# Side-chain replacements in a minibinder against ribosomal protein bL9

The target was bacterial large ribosomal subunit protein bL9.

Target sequence: MANMQVILLEALQGVGKIGDTVRVKGGFARNFLLPRGKALVATKSNTEKFNAQKAELEAKSAAAKSAAEKKAAELEGVKLELSRFASETGQLYGSVKAKDLVSELSAKGIKVSASEILIANPLKEVGETSIRVALHPEVIITVPVTITRQSA

Starting binder sequence: DEEEEVEELLESLDPEEEIIIDQFAAIWYETDDIEATVEFFINRIENTGDEDREKYRDVALVVKYLFFADEEDEADEFEELVFEFLEELQ

Modelled complex:
């Protein structure tokens, strides 16, 4: 049960926005959010501290989102094409992994981390599909992916 | 000692591991459903290469500690489904 109320110092997807007082697991707060400066314990003193820093924190959050939006513009119009060995029915012998997509984007001059790549269903077939790139909780881009059969 | 291992992991998390933890937290707080968090984690593992599997083992230990340490049934369910899956891939 050990929940804790905290004031968020940055927007956390699914949890809340900057300045929200939220209830979270105590272990998450004590061992992750507080030490990394992502939140403050929700006390009157810390509420006043947050209010004194509010404009600066919101400016930093907006700058991070703006930077992600600029990177998203680099992905505009990007299509990934990969060639893989596949069966006659179009089933790949192994799936296309997040790092394979990182490599393809890097070849186009675009650096993203594997953790930013969201693959809803493992890429196990030839054909056209898509993946998402989560550059920021509020900046998520869909990238088309075409997988073609490489002859044995 | 699992607590000691997790404390060391928390001190050494890299930025990608922190992103994964943030995404896990989002699923947990959006759904309030451990099965959704297990599905998320298995999806991440399935879409990563063999060379990064230890990173996902480390993150799995961390999130189990951060979110489920006080709920033995949740911790056991997460551990059974996620860690057993990781071991089968080794």
């Amino acid at each position: 049960m050990a929940n804790m109320q905290v004031i968020l110092l940055e927007a956390l997807q699914g949890v809340g926005k900057i300045g929200d007082t939220v209830r979270v697991k105590g272990g998450f707060a004590r061992n992750f959010l507080l030490p990394r400066g992502k939140a403050l314990v929700a006390t009157k003193s810390n509420t006043e501290k947050f209010n004194a820093q509010k404009a600066e924190l919101e400016a930093k959050s907006a700058a991070a989102k703006s930077a992600a939006e600029k990177k998203a513009a680099e992905l505009e119009g990007v299509k990934l094409e990969l060639s893989r060995f596949a069966s006659e029915t179009g089933q790949l012998y192994g799936s296309v992994k997040a790092k394979d997509l990182v490599s393809e984007l890097s070849a186009k001059g675009i650096k993203v981390s594997a953790s930013e790549i969201l693959i809803a269903n493992p890429l196990k077939e030839v054909g056209e599909t898509s993946i998402r790139v989560a550059l920021h909780p509020e900046v998520i881009i869909t990238v088309p992916v075409t997988i073609t059969r490489q002859s044995a | 000692d699992e607590e000691e291992e997790v404390e060391e992991l928390l001190e050494s998390l890299d930025p990608e591991e922190e992103i994964i933890i943030d995404q896990f937290a989002a699923i947990w707080y959006e759904t309030d459903d451990i099965e959704a968090t297990v599905e998320f984690f298995i999806n991440r593992i399935e879409n990563t290469g063999d060379e990064d599997r230890e990173k996902y083992r480390d993150v799995a230990l961390v999130v189990k500690y951060l979110f489920f340490a006080d709920e033995e049934d949740e911790a056991d369910e997460f551990e059974e489904l996620v860690f057993e899956f990781l071991e089968e891939l080794q």

All structures and binding effects described here were computed, and none was measured.

## E7Q, E16D and I19R

Binder Glu7 had no stable partner, Glu16 lay against target Ser113 and Ser115, and Ile19 also touched that Ser115. With the three replacements, computed binding went up, and this candidate became the parent sequence.

Gln7 hydrogen-bonded to target Asn31, while Asp16 and Arg19 both bonded to target Ser115. Arg19 also formed a salt bridge with target Glu116. Polar partners probably suited this patch, though no single replacement could be credited.

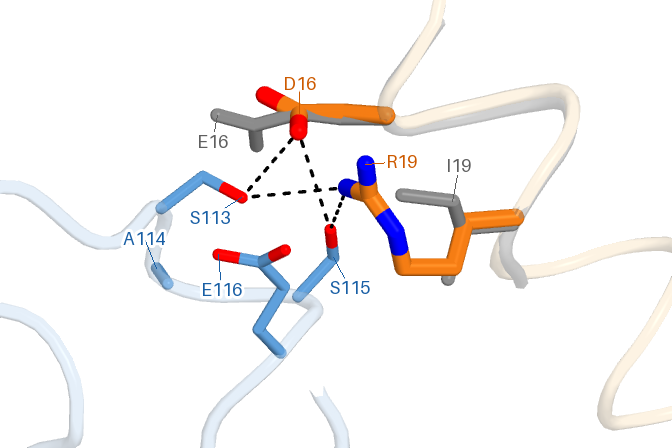
E16D and I19R near target Ser113, Ser115 and Glu116, with old side chains gray, new ones orange and target residues blue. The close-ups each come from a single predicted structure, whose polar contacts are dashed; the text follows the consensus of the predictions, so the two can differ.

## E18M and R44F

Binder Glu18 touched target Phe32 and paired with target Arg36; Arg44 hydrogen-bonded to the target's Ser115 backbone. The candidate was expected to be a weaker binder and was dropped.

Met18 and Phe44 still touched target Phe32 and Ser115, respectively, but neither could make the old polar interaction, a plausible source of the cost.

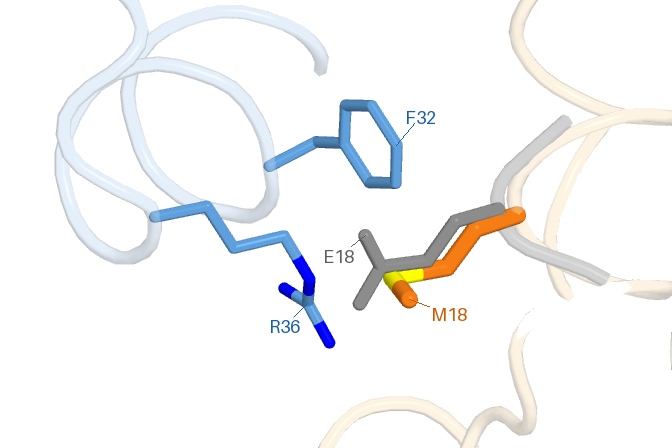
E18M beside target Phe32 and Arg36.

## D22L, E30Q and R44L

Binder Asp22 formed a salt bridge with target Lys38, Glu30 rested on target Gly14, and Arg44 held the target's Ser115 backbone. Replacing them was predicted to be about neutral, so the parent sequence stayed.

Leu22 met target Phe32, Gln30 kept the glycine contact, and Leu44 had no lasting partner. New hydrophobic packing may have offset the lost polar interactions.

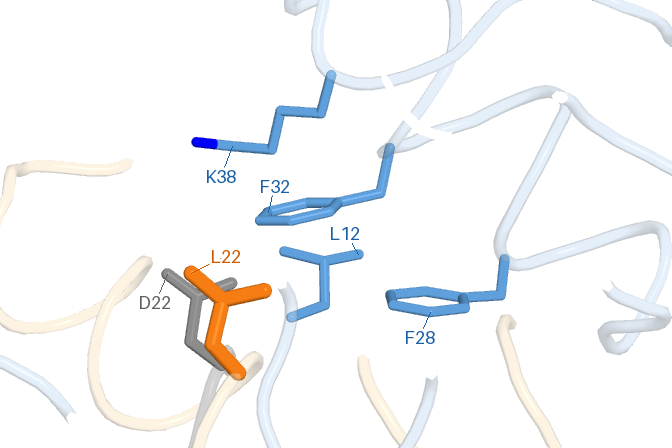
D22L among target Leu12, Phe28, Phe32 and Lys38.

## I21V, N47G and L66T

Binder Ile21 touched target Phe32, and Asn47 bonded to the target backbone at Ala98 and Ile119. Leu66 lay across target Gly27, Phe28 and Asn31. Computed binding went down sharply, and the candidate was discarded.

Val21 kept its contact, but Gly47 retained only the bond to target Ala98, and Thr66 reached only target Asn31. The smaller side chains probably loosened two separate patches at once.

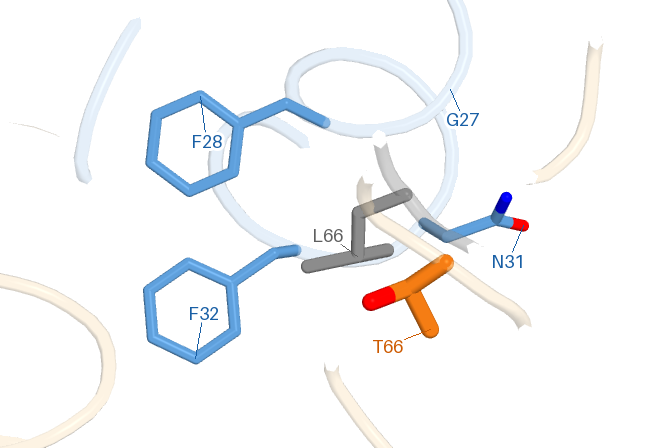
L66T against target Gly27, Phe28, Asn31 and Phe32.

## P15E, D16E and R19I

Binder Pro15 had no regular partner, while Asp16 and Arg19 engaged target Ser115, with the arginine also reaching target Glu116. These replacements, two of them reversions, were predicted to be deleterious and were not kept.

Glu15 found no partner, Glu16 bonded to target Ser113, and Ile19 merely touched target Ser115. Since binder Gln7 remained, this suggested that Asp16, Arg19 or both had contributed to the earlier gain, although losing the proline could also have mattered.

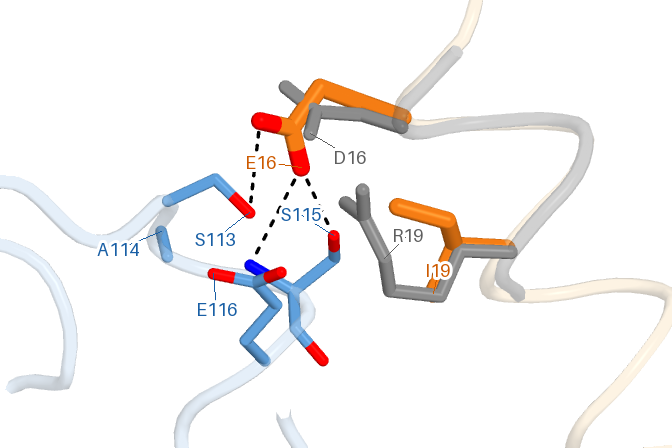
R19I and D16E near target Ser113, Ser115 and Glu116.

## D16Y, I20T and N47V

Binder Asp16 and Ile20 contacted target Ser115, and the Asn47 side chain bonded to the target's Ile119 backbone. The result was expected to be a much weaker binder and was set aside.

Tyr16 touched the serine without a hydrogen bond, and Thr20 disengaged. Val47 lay against target Ile119 and Pro122 but lacked the amide, so packing apparently could not make up for the missing bonds.

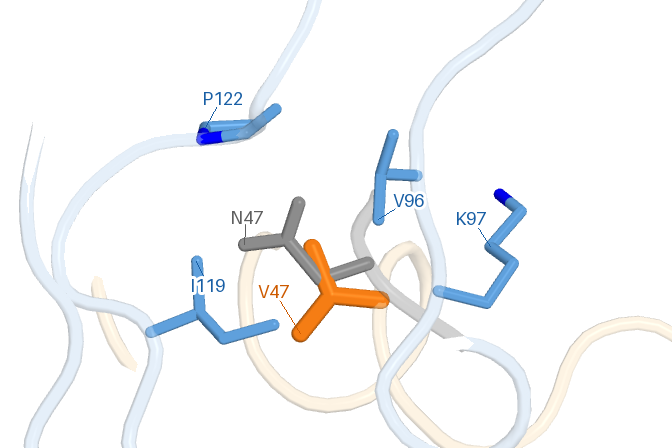
N47V near target Lys97, Ile119 and Pro122.

## E18Q, D70F and E71Y

Binder Glu18 engaged target Phe32 and Arg36. In a binder loop, Asp70 grazed target Met1 and Ala2, and Glu71 grazed target Lys25. Computed binding fell steeply, leaving the parent sequence in place.

Gln18 kept the ring contact but lost the salt bridge, and neither new aromatic found substantial packing. Removing acidic groups near basic target residues may have hurt, though the contacts hardly explained so large a drop.

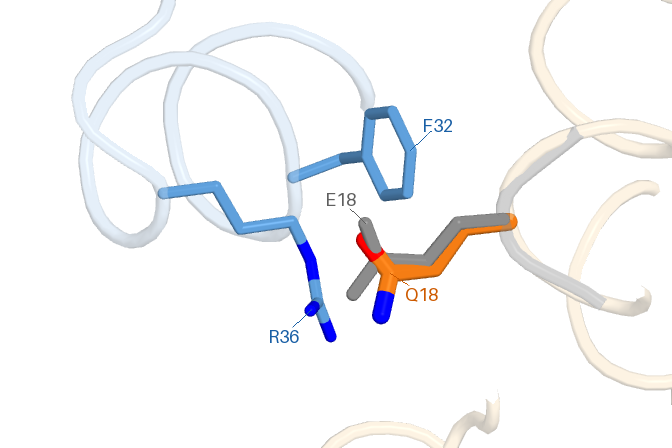
E18Q beside target Phe32 and Arg36.

## R44T and N47M

The side chains of binder Arg44 and Asn47 bonded to the target backbone at Ser115 and Ile119, respectively. This pair of replacements was predicted to be strongly deleterious and was dropped.

Thr44 lost contact, while Met47 rested on target Ile119 and Pro122 without the side-chain bond. Binder Asn43 also lost its bond to that isoleucine. This stretch of backbone seemed to need polar partners.

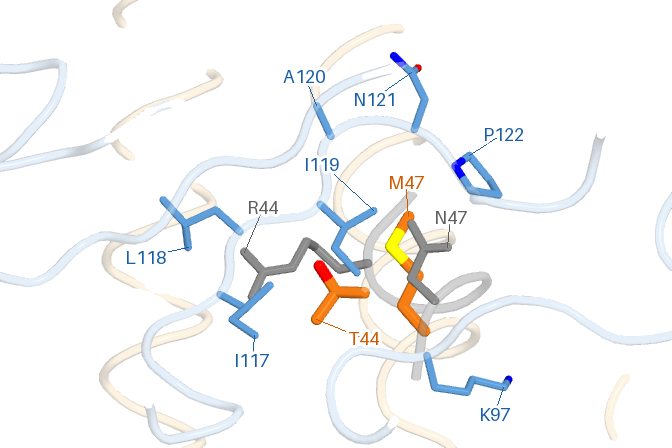
N47M and R44T alongside target Lys97 and Ile117 through Pro122.

## A25M and N43M

Binder Ala25 sat against target Phe28, and Asn43 bonded to the target backbone at Ile119 and Ala120. Computed binding went far down, and neither replacement was retained.

Met25 additionally reached target Leu12, Val15 and Val24, but binder Tyr29 lost target Phe28, suggesting crowding. Met43 traded its hydrogen bonds for contact with target Pro122. Either change could have been responsible.

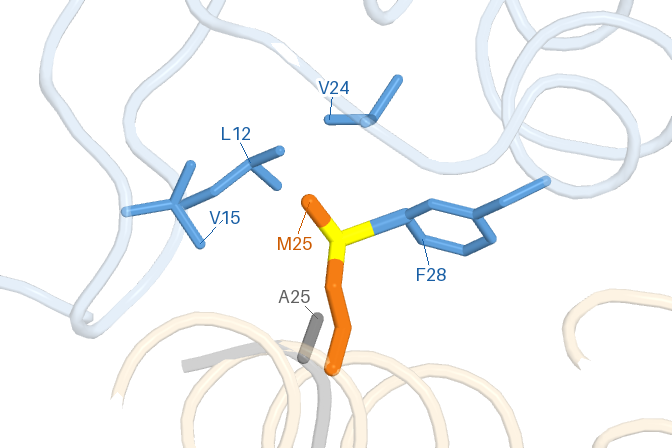
A25M among target Leu12, Val15, Val24 and Phe28.

## N43D and R44T

Binder Asn43 and Arg44 together held the target backbone at Ile119, Ala120 and Ser115. Expected to be a far weaker binder, this candidate went no further.

Neither new residue kept a stable contact. Aspartate resembles asparagine in shape but cannot donate a hydrogen bond, which may have compounded the loss of the arginine.

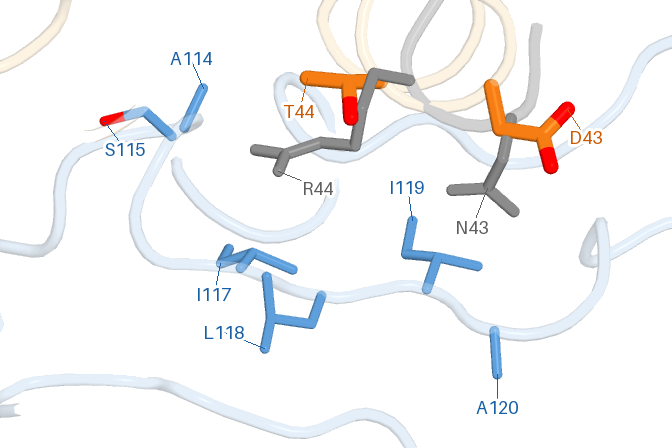
N43D and R44T facing target Ser115, Ile119 and Ala120.

## D22L and A26G

Binder Asp22 paired with target Lys38, and Ala26 touched target Gln13. The replacements were predicted to be beneficial, and the candidate became the parent sequence.

Leu22 settled against target Leu12 and Phe32, while Gly26 only skimmed target Gln13 through Val15. Covering hydrophobic surface probably outweighed the lost salt bridge. D22L had also appeared in a neutral combination, so either the glycine helped here or the earlier companions had masked a gain.

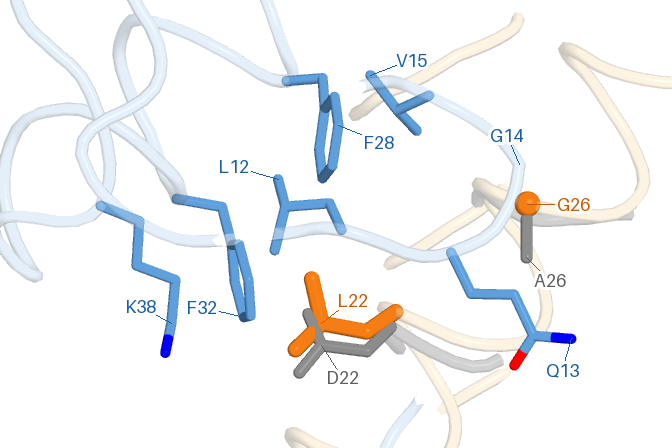
D22L and A26G near target Leu12 through Val15, Phe32 and Lys38.

## D16E, R44F and E51D

In the new parent sequence, Asp16 bonded to target Ser113 and Ser115, Arg44 held the latter's backbone, and Glu51 paired with target Lys99. Computed binding went down, so the replacements were dropped.

Glu16 only brushed the serines, and Phe44 touched target Ser115 without bonding. Neither binder Asp51 nor its neighbor Asp52 held the lysine. Both acidic replacements preserved charge, so side-chain length may have mattered alongside the lost arginine.

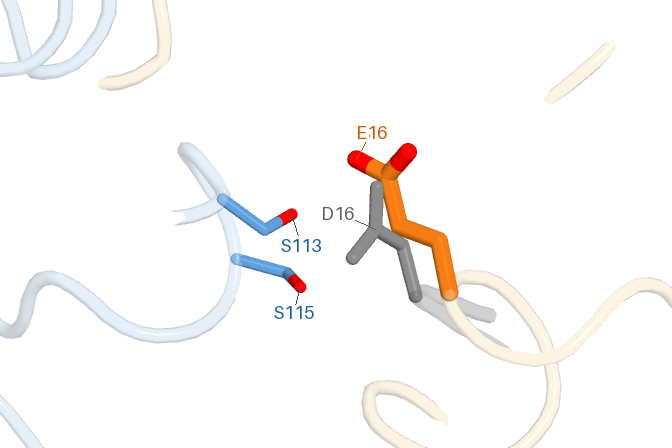
D16E beside target Ser113 and Ser115.

## W28F and Y65L

Binder Trp28 lay against target Lys25, and Tyr65 grazed target Asn31. Computed binding was essentially unchanged, and the parent sequence was retained.

Phe28 kept the lysine contact, and Leu65 had no steady partner. Binder Phe67 let go of that lysine as binder Glu71 gained a salt bridge to it. A smaller ring apparently sufficed at binder position 28, and the tyrosine seemed dispensable.

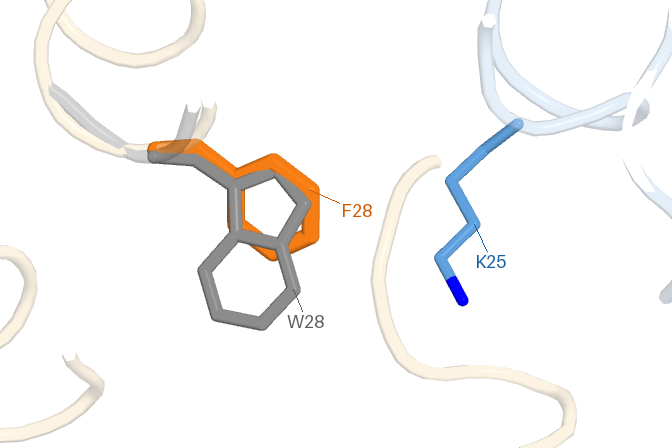
W28F against target Lys25.

## E18I, Q23N and R44Q

Binder Glu18 contacted target Phe32 and Arg36, while Gln23 and Arg44 both bonded to the target's Ser115 backbone. The combination was predicted to be highly deleterious and was discarded.

Ile18 touched target Arg36 with no charge to offer, and Asn23 and Gln44 made only glancing contacts. Although still polar, these two were probably too short to make the backbone bonds.

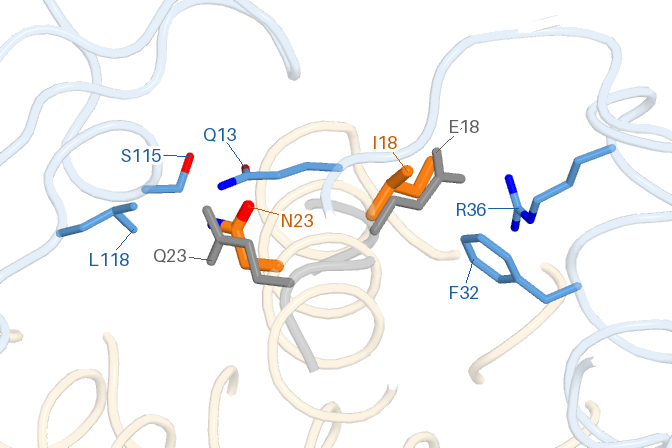
E18I and Q23N near target Phe32, Arg36, Ser115 and Leu118.

## G26S and F67H

Binder Gly26 skimmed target Gln13 through Val15. Phe67 lay against target Lys25 and Phe28, with its backbone bonded to the lysine. The candidate was expected to be a much weaker binder and was not adopted.

The complex could not be modelled reliably, so the new contacts were unknown. Crowding by serine or loss of the phenylalanine's hydrophobic packing remained conjecture.

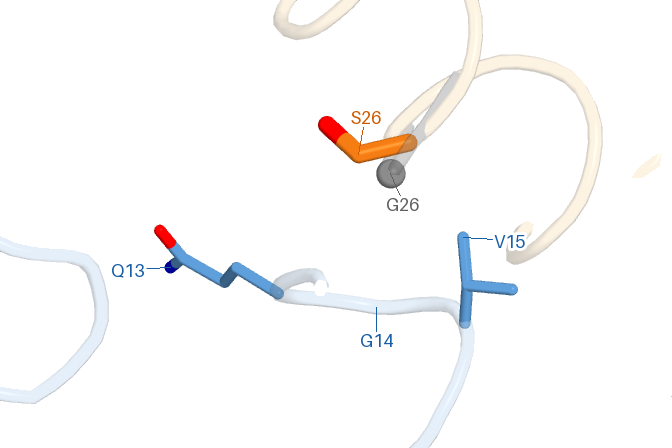
G26S laid onto the parent sequence's pose, near target Gln13, Gly14 and Val15.

## The design with E7Q, E16D, I19R, D22L and A26G

The best design carried these five replacements, had a confidently modelled interface, and was expected to be a stronger binder than the start.

Final sequence: DEEEEVQELLESLDPDEERIILQFAGIWYETDDIEATVEFFINRIENTGDEDREKYRDVALVVKYLFFADEEDEADEFEELVFEFLEELQ

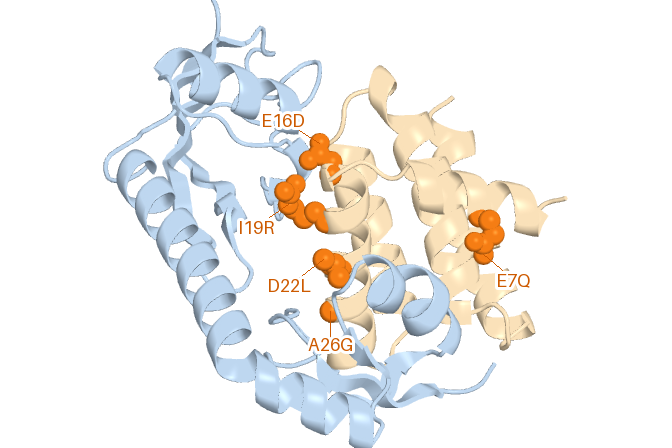
The final complex, with the target pale blue, the binder pale orange and side chains differing from the start as orange spheres.

## What the predictions favored

Around target Leu12, Phe28 and Phe32, the predictions favored hydrophobic cover from binder Ile21, Leu22, Tyr29, Leu66 and Phe67, with small residues at binder positions 25 and 26.

From target Ser113 to Ala120, they favored hydrogen-bonding side chains of suitable reach: binder Asp16, Arg19, Gln23, Asn43, Asn47 and Arg44, although losing the last was tolerated in one combination. Charge pairs linked binder Glu18 to target Arg36, binder Arg19 to target Glu116, and binder Glu51 and Asp52 to target Lys99.

Because replacements always came in groups, these preferences remained inferences. The changes to avoid appeared to be removing the charge of binder Glu18, replacing the amides at binder positions 43 and 47, and putting polar residues at binder positions 66 and 67.